User: The target is a DUF3990 domain-containing protein from Prevotellaceae.

Target sequence: MEIFYHGTSVLFKKFDIAHALEGDGKAKFGFGTYVTESYTSAAHYAYNKKRPENKDYYVYTLEIPDMTEDNYLFSCRPVHPSIIGRTEKVLGEQIPAEATTVGKYFRKYVGNRLTGKEGTVKKLIGSADLDSEKAAAKFFSEIGLEYFAWPQAQTNPDGLTNRVVLNIDKIRIVRIDKVELDPKKFQLVEGSPKEIPFDSF

Starting binder: MEVILTLPATGSLFIFSQKEDEKGNLVLIVKHIFNGVTVEAEFTKEDDDEILKNADLSNKKSITKLVKDVLDLFEGEVYEGEIEYKD

Structure prediction before any mutation:
């Protein structure tokens, strides 16, 4: 089990597919629940999604299944051969080498193929198509993937990561913190974070 | 003209160029080179991609926006890249 964080302005006891794009809305790295290895990044994400009517920000501390060598796609790394093989077997077709160069292209290719869109090179580079991203997430979850992953900072690809969690039923909420950021410094204020007992709401 | 964006952290290279079609409309050509493989696509105003279809490499503000938007589409975080211009 690994510890990851989720920042949001919404208080809940269980992750739900209805919350999959809450606050994020773009599916840029895939469809699912977005989590980060960095507590501070989760807090900033919650703050940046602030609406005028929302006064509270929360960081969820999560336990999630271990990443293995072949249970994830990494956005900017080649696709593991085991995943390529499993995908080709289920689709019943050979996937072009161009689509396997990075996990992002592989995710987009498979999603487009599943929704009847052309799996052209043009569709790999362009913006996300939400219906295709939903299809890809379902497909990869069904063949045993847990995550789509990418580095938190482009300049440190071996550092902290972010992930899309494909199997939200495997998320265990360990702790919920109410957080308050100094809007000028993007730092936690004194007296923050403050734990919210799980049975208090 | 070519605009070359090098992403040192991931080892990716993007090459942007432009041509005119038979009607005089701009066509953006995007090459992504990584790990010995080239992925290449063309974008026109008829495409669904609002970012790529409206790019204009004769305009420095448009180039800055294109580079930022491609990095946001591909990397998704604050980025640092090297931009080179070739005629």
């Amino acid at each position: 089990m690994e510890i990851f964080y989720h920042g949001t302005s919404v208080l809940f006891k269980k992750f739900d597919i209805a919350h999959a794009l809450e606050g994020d809305g773009k599916a840029k790295f895939g469809f699912g629940t977005y989590v980060t290895e960095s507590y501070t990044s989760a807090a900033h994400y919650a703050y940046n999604k602030k609406r005028p009517e929302n006064k509270d920000y929360y960081v969820y501390t999560l336990e999630i299944p271990d990443m293995t060598e072949d249970n994830y796609l990494f956005s900017c790394r080649p696709v593991h051969p085991s995943i390529i093989g499993r995908t080709e077997k289920v689709l019943g077709e050979q996937i072009p080498a161009e689509a396997t160069t990075v996990g992002k292209y592989f995710r987009k290719y498979v999603g487009n193929r599943l929704t009847g869109k052309e799996g052209t090179v043009k569709k790999l580079i362009g913006s996300a198509d939400l219906d295709s991203e939903k299809a890809a997430a379902k497909f990869f979850s069904e063949i045993g993937l847990e995550y789509f992953a990418w580095p938190q900072a482009q300049t440190n690809p071996d550092g902290l990561t972010n992930r899309v969690v494909l199997n939200i039923d495997k998320i265990r909420i360990v702790r919920i913190d109410k957080v308050e950021l100094d809007p000028k410094k993007f730092q936690l204020v004194e007296g923050s974070p403050k734990e919210i007992p799980f049975d208090s709401f | 003209m070519e605009v070359i964006l090098t992403l040192p952290a991931t080892g990716s290279l993007f090459i942007f160029s432009q041509k005119e079609d038979e009607k005089g409309n701009l066509v953006l050509i995007v090459k992504h080179i990584f790990n010995g493989v080239t992925v290449e696509a063309e974008f026109t105003k008829e495409d669904d991609d609002e970012i790529l279809k409206n790019a204009d490499l004769s305009n420095k503000k448009s180039i800055t926006k294109l580079v930022k938007d491609v990095l946001d589409l591909f990397e998704g975080e604050v980025y640092e890249g090297e931009i080179e211009y070739k005629d």

Reply: All structures and outcomes here come from computation, not from experiment.

User: What do the binder replacements L7H, G76E and E80A do in the first trial?

Reply: They are predicted to weaken binding. The variant has no reliable pose, so only the old contacts are known. Leu7, on the first strand, and Gly76, in a loop, hardly reach the target, while loop residue Glu80 lies against the target's Thr155 and makes a backbone hydrogen bond with its Gln154. Alanine may give up some of that contact.

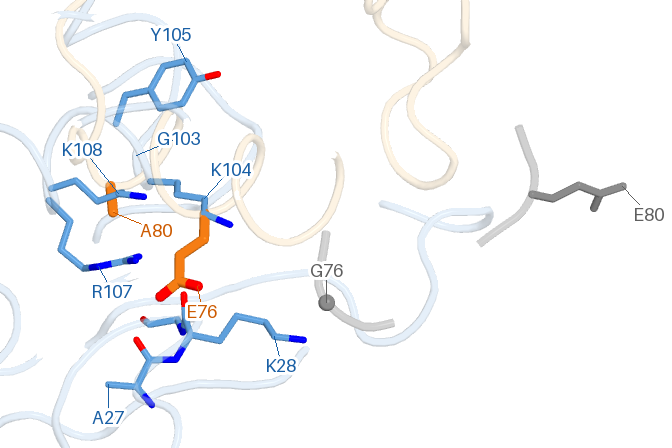
G76E and E80A on the earlier pose near the target's Lys28, Phe29 and Lys104, with old side chains gray, new ones orange and target residues blue. Each close-up shows one of several predicted models, with close polar atoms joined by dashes; the description keeps to bonds found in a majority of the models.

User: What about H32W, F34N and V37Y?

Reply: This variant comes out behind in the prediction, with its placement uncertain. On the baseline's third strand, His32 hydrogen-bonds to the target's Tyr105 and Phe34 covers its Pro78, Thr101 and Val102. Val37, one strand over, meets the target's Glu98 and Thr101. Two bulkier rings and a small polar group may fit this patch poorly.

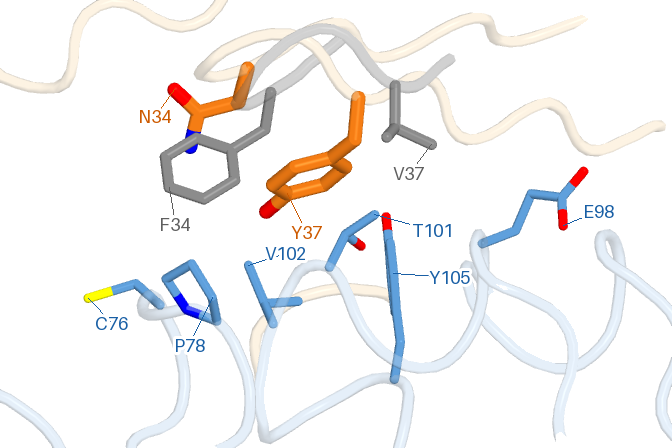
V37Y and F34N on the earlier pose, with the target's Pro78, Glu98, Thr101 and Val102.

User: And V39A with E40R, on the fourth strand?

Reply: Predicted binding weakens, and no dependable pose emerges. Val39 nestles among the target's Glu98, Tyr105 and Ile125, whereas Glu40 only grazes its Val121. Alanine would fill less of that space, making it the likelier cause.

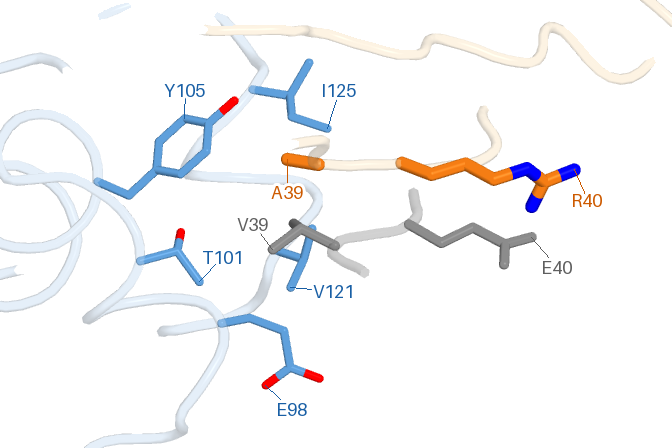
V39A and E40R with the target's Glu98, Tyr105, Val121 and Ile125.

User: How do F34Q, G76E and E80L fare?

Reply: They come out about level in the prediction, so the baseline stays. Gln34 keeps the target's Val102 and reaches its Cys76, but leaves Pro78 and Thr101. Glu76 gains a salt bridge to the target's Lys104, while Leu80 loses the contacts Glu80 had. The binder also shifts, and its Val30, His32 and Val37 each lose packing, so gains and losses may cancel.

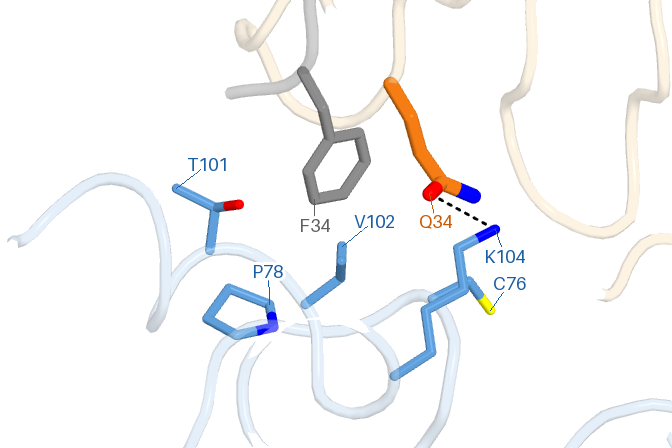
F34Q with the target's Cys76, Pro78, Thr101 and Val102.

User: What happens with T38Y and Y79N?

Reply: The pair falls behind in the prediction and yields no trustworthy pose. Thr38, on the fourth strand, merely brushes the target's Glu98, and loop residue Tyr79 has no lasting contact, so the contacts do not explain the result.

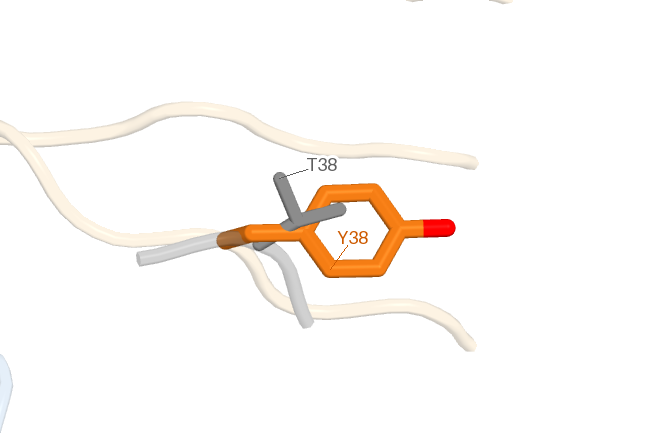
T38Y on the earlier pose, with no target residue close enough to draw.

User: Next are F34S, A41E and F74Y.

Reply: Together they are predicted to weaken binding, and the pose is unresolved. Serine would cover little of the patch under Phe34. Ala41, on the fourth strand, sits against the target's Val121 and Lys122, where glutamate may be too large. Phe74, on the second helix, rests on the target's Lys104 and Tyr105, possibly leaving no room for a hydroxyl.

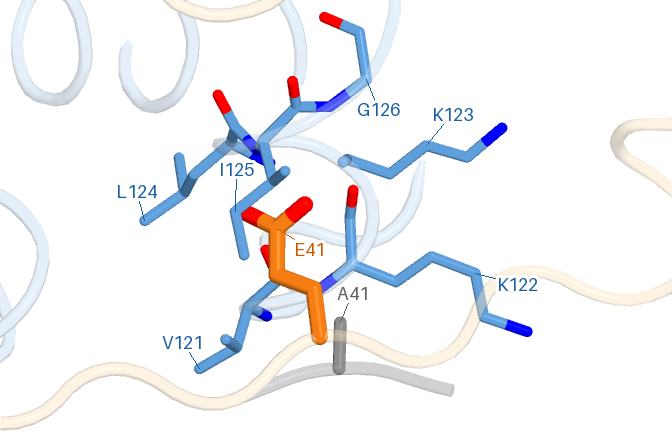
A41E on the earlier pose, with the target's Val121, Lys122 and Ile125.

User: What of V39S, D49R and L73V?

Reply: The prediction puts them behind, without a settled pose. Serine brings a polar group into Val39's largely nonpolar seat. Arginine reverses the charge of loop residue Asp49, which hydrogen-bonds to the target's Ser127. Valine shortens Leu73, which touches that same serine, and suits a helix less well. Any of these could contribute.

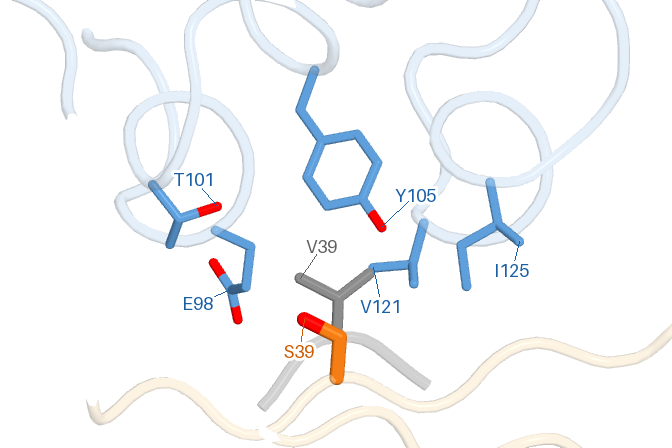
V39S on the earlier pose, with the target's Glu98, Tyr105 and Ile125.

User: How about F34L, E75F and V78E?

Reply: They come out far ahead in the prediction and become the baseline. On the second helix, Glu75 touched only the target's Gln154, while Phe75 also lies against its Cys76. Leu34 makes lighter contact than phenylalanine did, and loop residue Glu78 just skims the target's Gln154 and Thr155. The binder's Val39 and Ala41 gain the target's Leu124 and Ile125 respectively, though binder residues 41 to 43 lose contacts with its Lys122. Added nonpolar packing may explain the gain, but no single replacement can be credited.

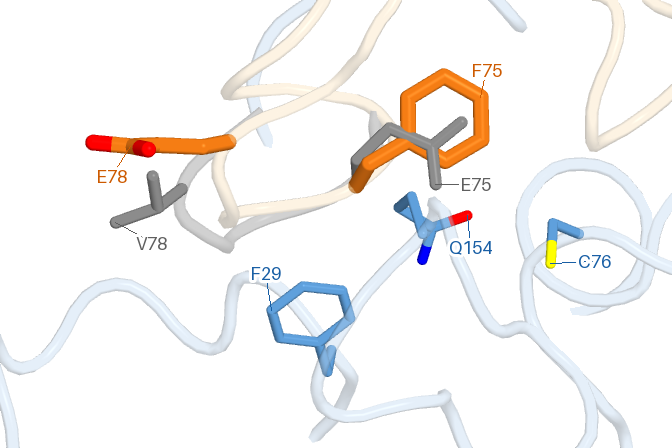
E75F and V78E with the target's Phe29, Cys76 and Gln154.

User: From there, what do L34F, E40K and F75D do?

Reply: They are predicted to weaken binding sharply. Phe34 regains the target's Pro78, Thr101 and Val102, and Lys40 stays marginal. Asp75 leaves the target's Cys76 but forms a salt bridge with Lys104 and hydrogen bonds with Ser75 and Gln154, while the binder's Phe74 stops packing against that lysine. The new bonds may not repay the cost of taking a charge out of water.

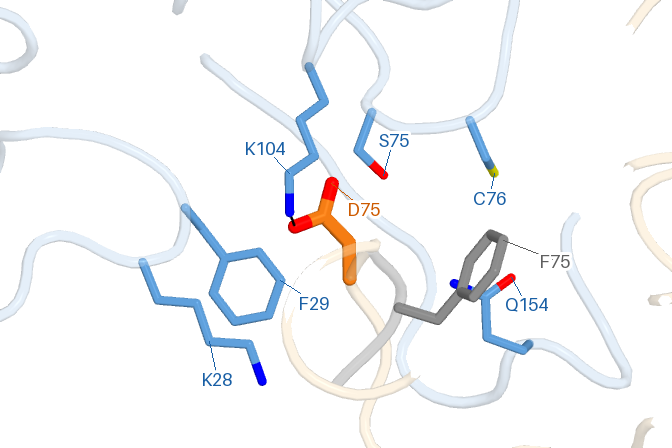
F75D with the target's Phe29, Ser75, Lys104 and Gln154.

User: And V39Y, L73F and F74M?

Reply: This set lands far behind in the prediction, with no clear pose. Val39 is already surrounded by the target's Glu98, Tyr105, Leu124 and Ile125, so tyrosine probably crowds it. Leu73 and Phe74 lie along the target's Lys104, Tyr105 and Gly126, and reshaping both could also spoil the helix's fit.

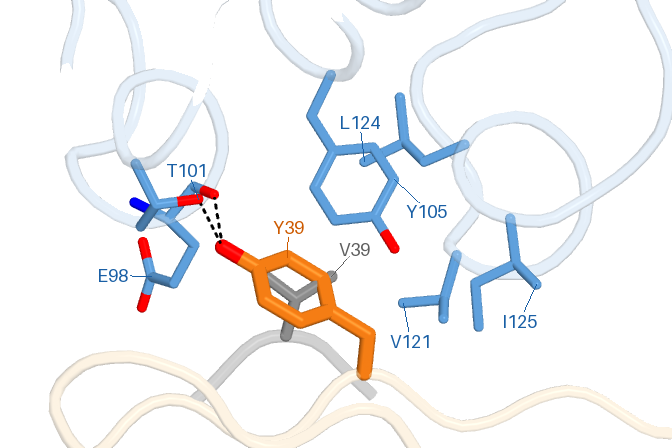
V39Y with the target's Glu98, Tyr105, Leu124 and Ile125.

User: What comes of F14L, E40A and D72E?

Reply: Predicted binding weakens greatly, and the binder cannot be placed reliably. Phe14, on the second strand, and Glu40 only graze the target. Asp72, on the second helix, has a backbone hydrogen bond with the target's Lys28, and glutamate keeps its charge. These contacts do not account for so large a drop.

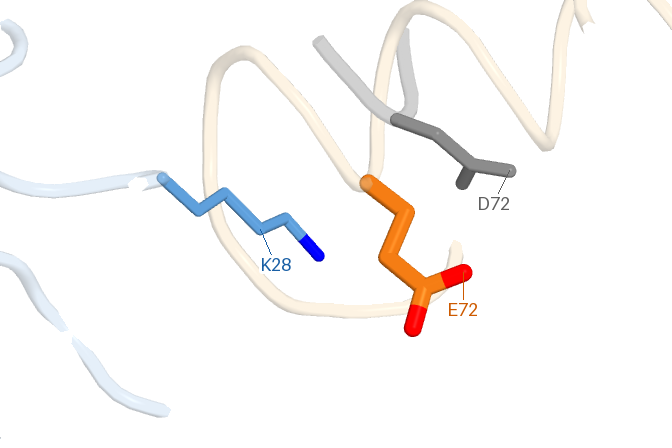
D72E with the target's Lys28.

User: What about D72L, L73F and E80D?

Reply: They come out behind in the prediction. Leu72 loses the bond to the target's Lys28. Phe73 only skims the target's Lys104 and Gly126, where leucine had a backbone hydrogen bond and packing, and the shorter Asp80 hardly reaches its Thr155. The binder's Phe75 also leaves the target's Cys76, suggesting a looser fit along the helix.

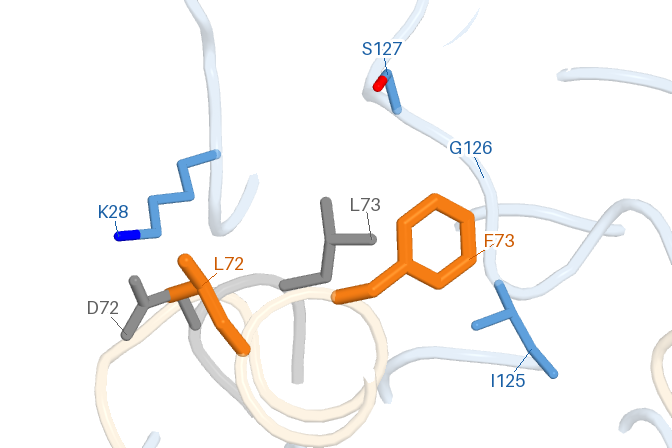
L73F and D72L with the target's Lys28, Gly126 and Ser127.

User: How do L7V, E40S and F75D compare?

Reply: The prediction places them far behind. Neither Val7 nor Ser40 holds a contact, and Asp75 keeps the target's Gln154 but loses its Cys76. Both variants with Asp75 fare badly, which suggests that aspartate suits this position poorly, although neither tests it alone.

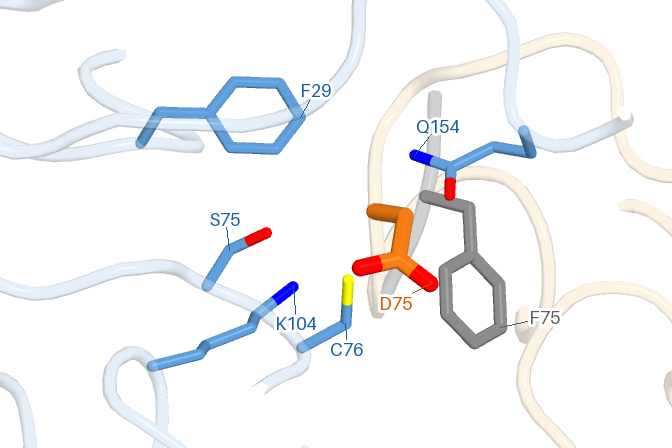
F75D with the target's Ser75, Cys76, Lys104 and Gln154.

User: What do L5Y, E40K and F75L do?

Reply: They are predicted to strengthen binding and are carried forward. Tyr5, on the first strand, just reaches the target's Thr155, and Lys40 remains peripheral. Leu75 trades the ring's packing for a backbone hydrogen bond with the target's Gln154. The binder's Glu42 and Phe43 recover the target's Lys122, while Val39 gains its Thr101 but loses Leu124 and Ile125. The benefit may come from this resettling, and position 75 evidently need not be aromatic.

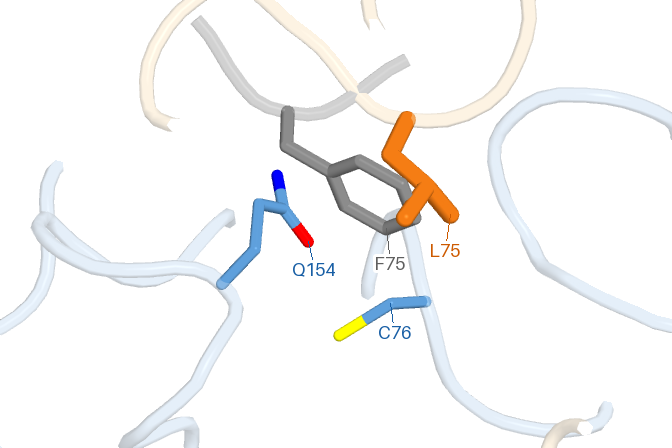
F75L with the target's Cys76 and Gln154.

User: And E82I with K86R?

Reply: The pair comes out ahead in the prediction and becomes the baseline. Both sit on the fifth strand, with no lasting target contact before or after, so contacts offer no explanation. Isoleucine favors strands and might steady the fold.

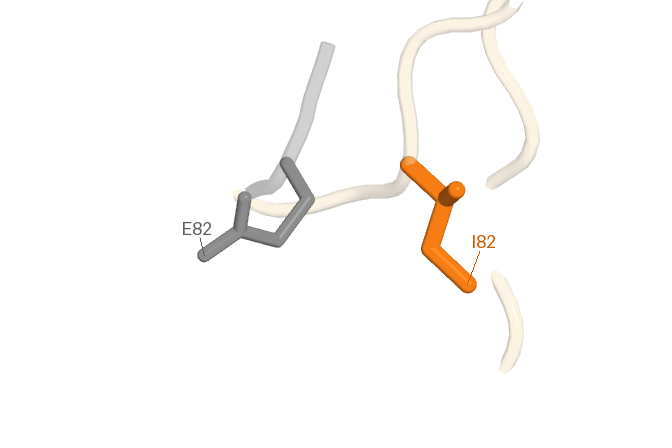
E82I, with no target residue near enough to draw.

User: Which design is best overall?

Reply: This latest one, which is far ahead of the start in the prediction and has a confidently modelled interface. It carries L5Y, F34L, E40K, E75L, V78E, E82I and K86R.

Final binder: MEVIYTLPATGSLFIFSQKEDEKGNLVLIVKHILNGVTVKAEFTKEDDDEILKNADLSNKKSITKLVKDVLDLFLGEEYEGIIEYRD

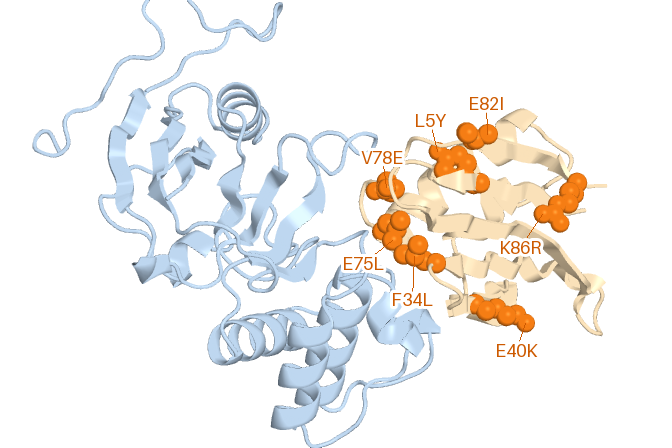
The final complex, with the target pale blue, the binder pale orange and side chains that differ from the start as orange spheres.

User: What does this target want from a binder?

Reply: The predictions favor modest nonpolar side chains on the binder's strands: Leu34 against the target's Pro78 and Thr101, Val37 against its Ala97 and Glu98, and Val39 against its Glu98, Thr101 and Tyr105. The binder's His32 adds a hydrogen bond to that tyrosine. The binder's Phe43, Leu73 and Phe74 gather around the target's Ile125, and the last two form backbone hydrogen bonds with its Lys104.

Acidic side chains suit the nearby lysines, with the binder's Asp47 and Asp49 pairing with the target's Lys122, and Asp72 with its Lys28. Binder position 75 does best with leucine or phenylalanine, although Leu75 has no clear contact in the final model.

The predictions disfavor variants that put aspartate at binder position 75, put asparagine or serine at 34, shrink or enlarge Val39, or alter residues 72 to 74. Every trial combines replacements, so these are patterns across variants, and no position's effect is isolated.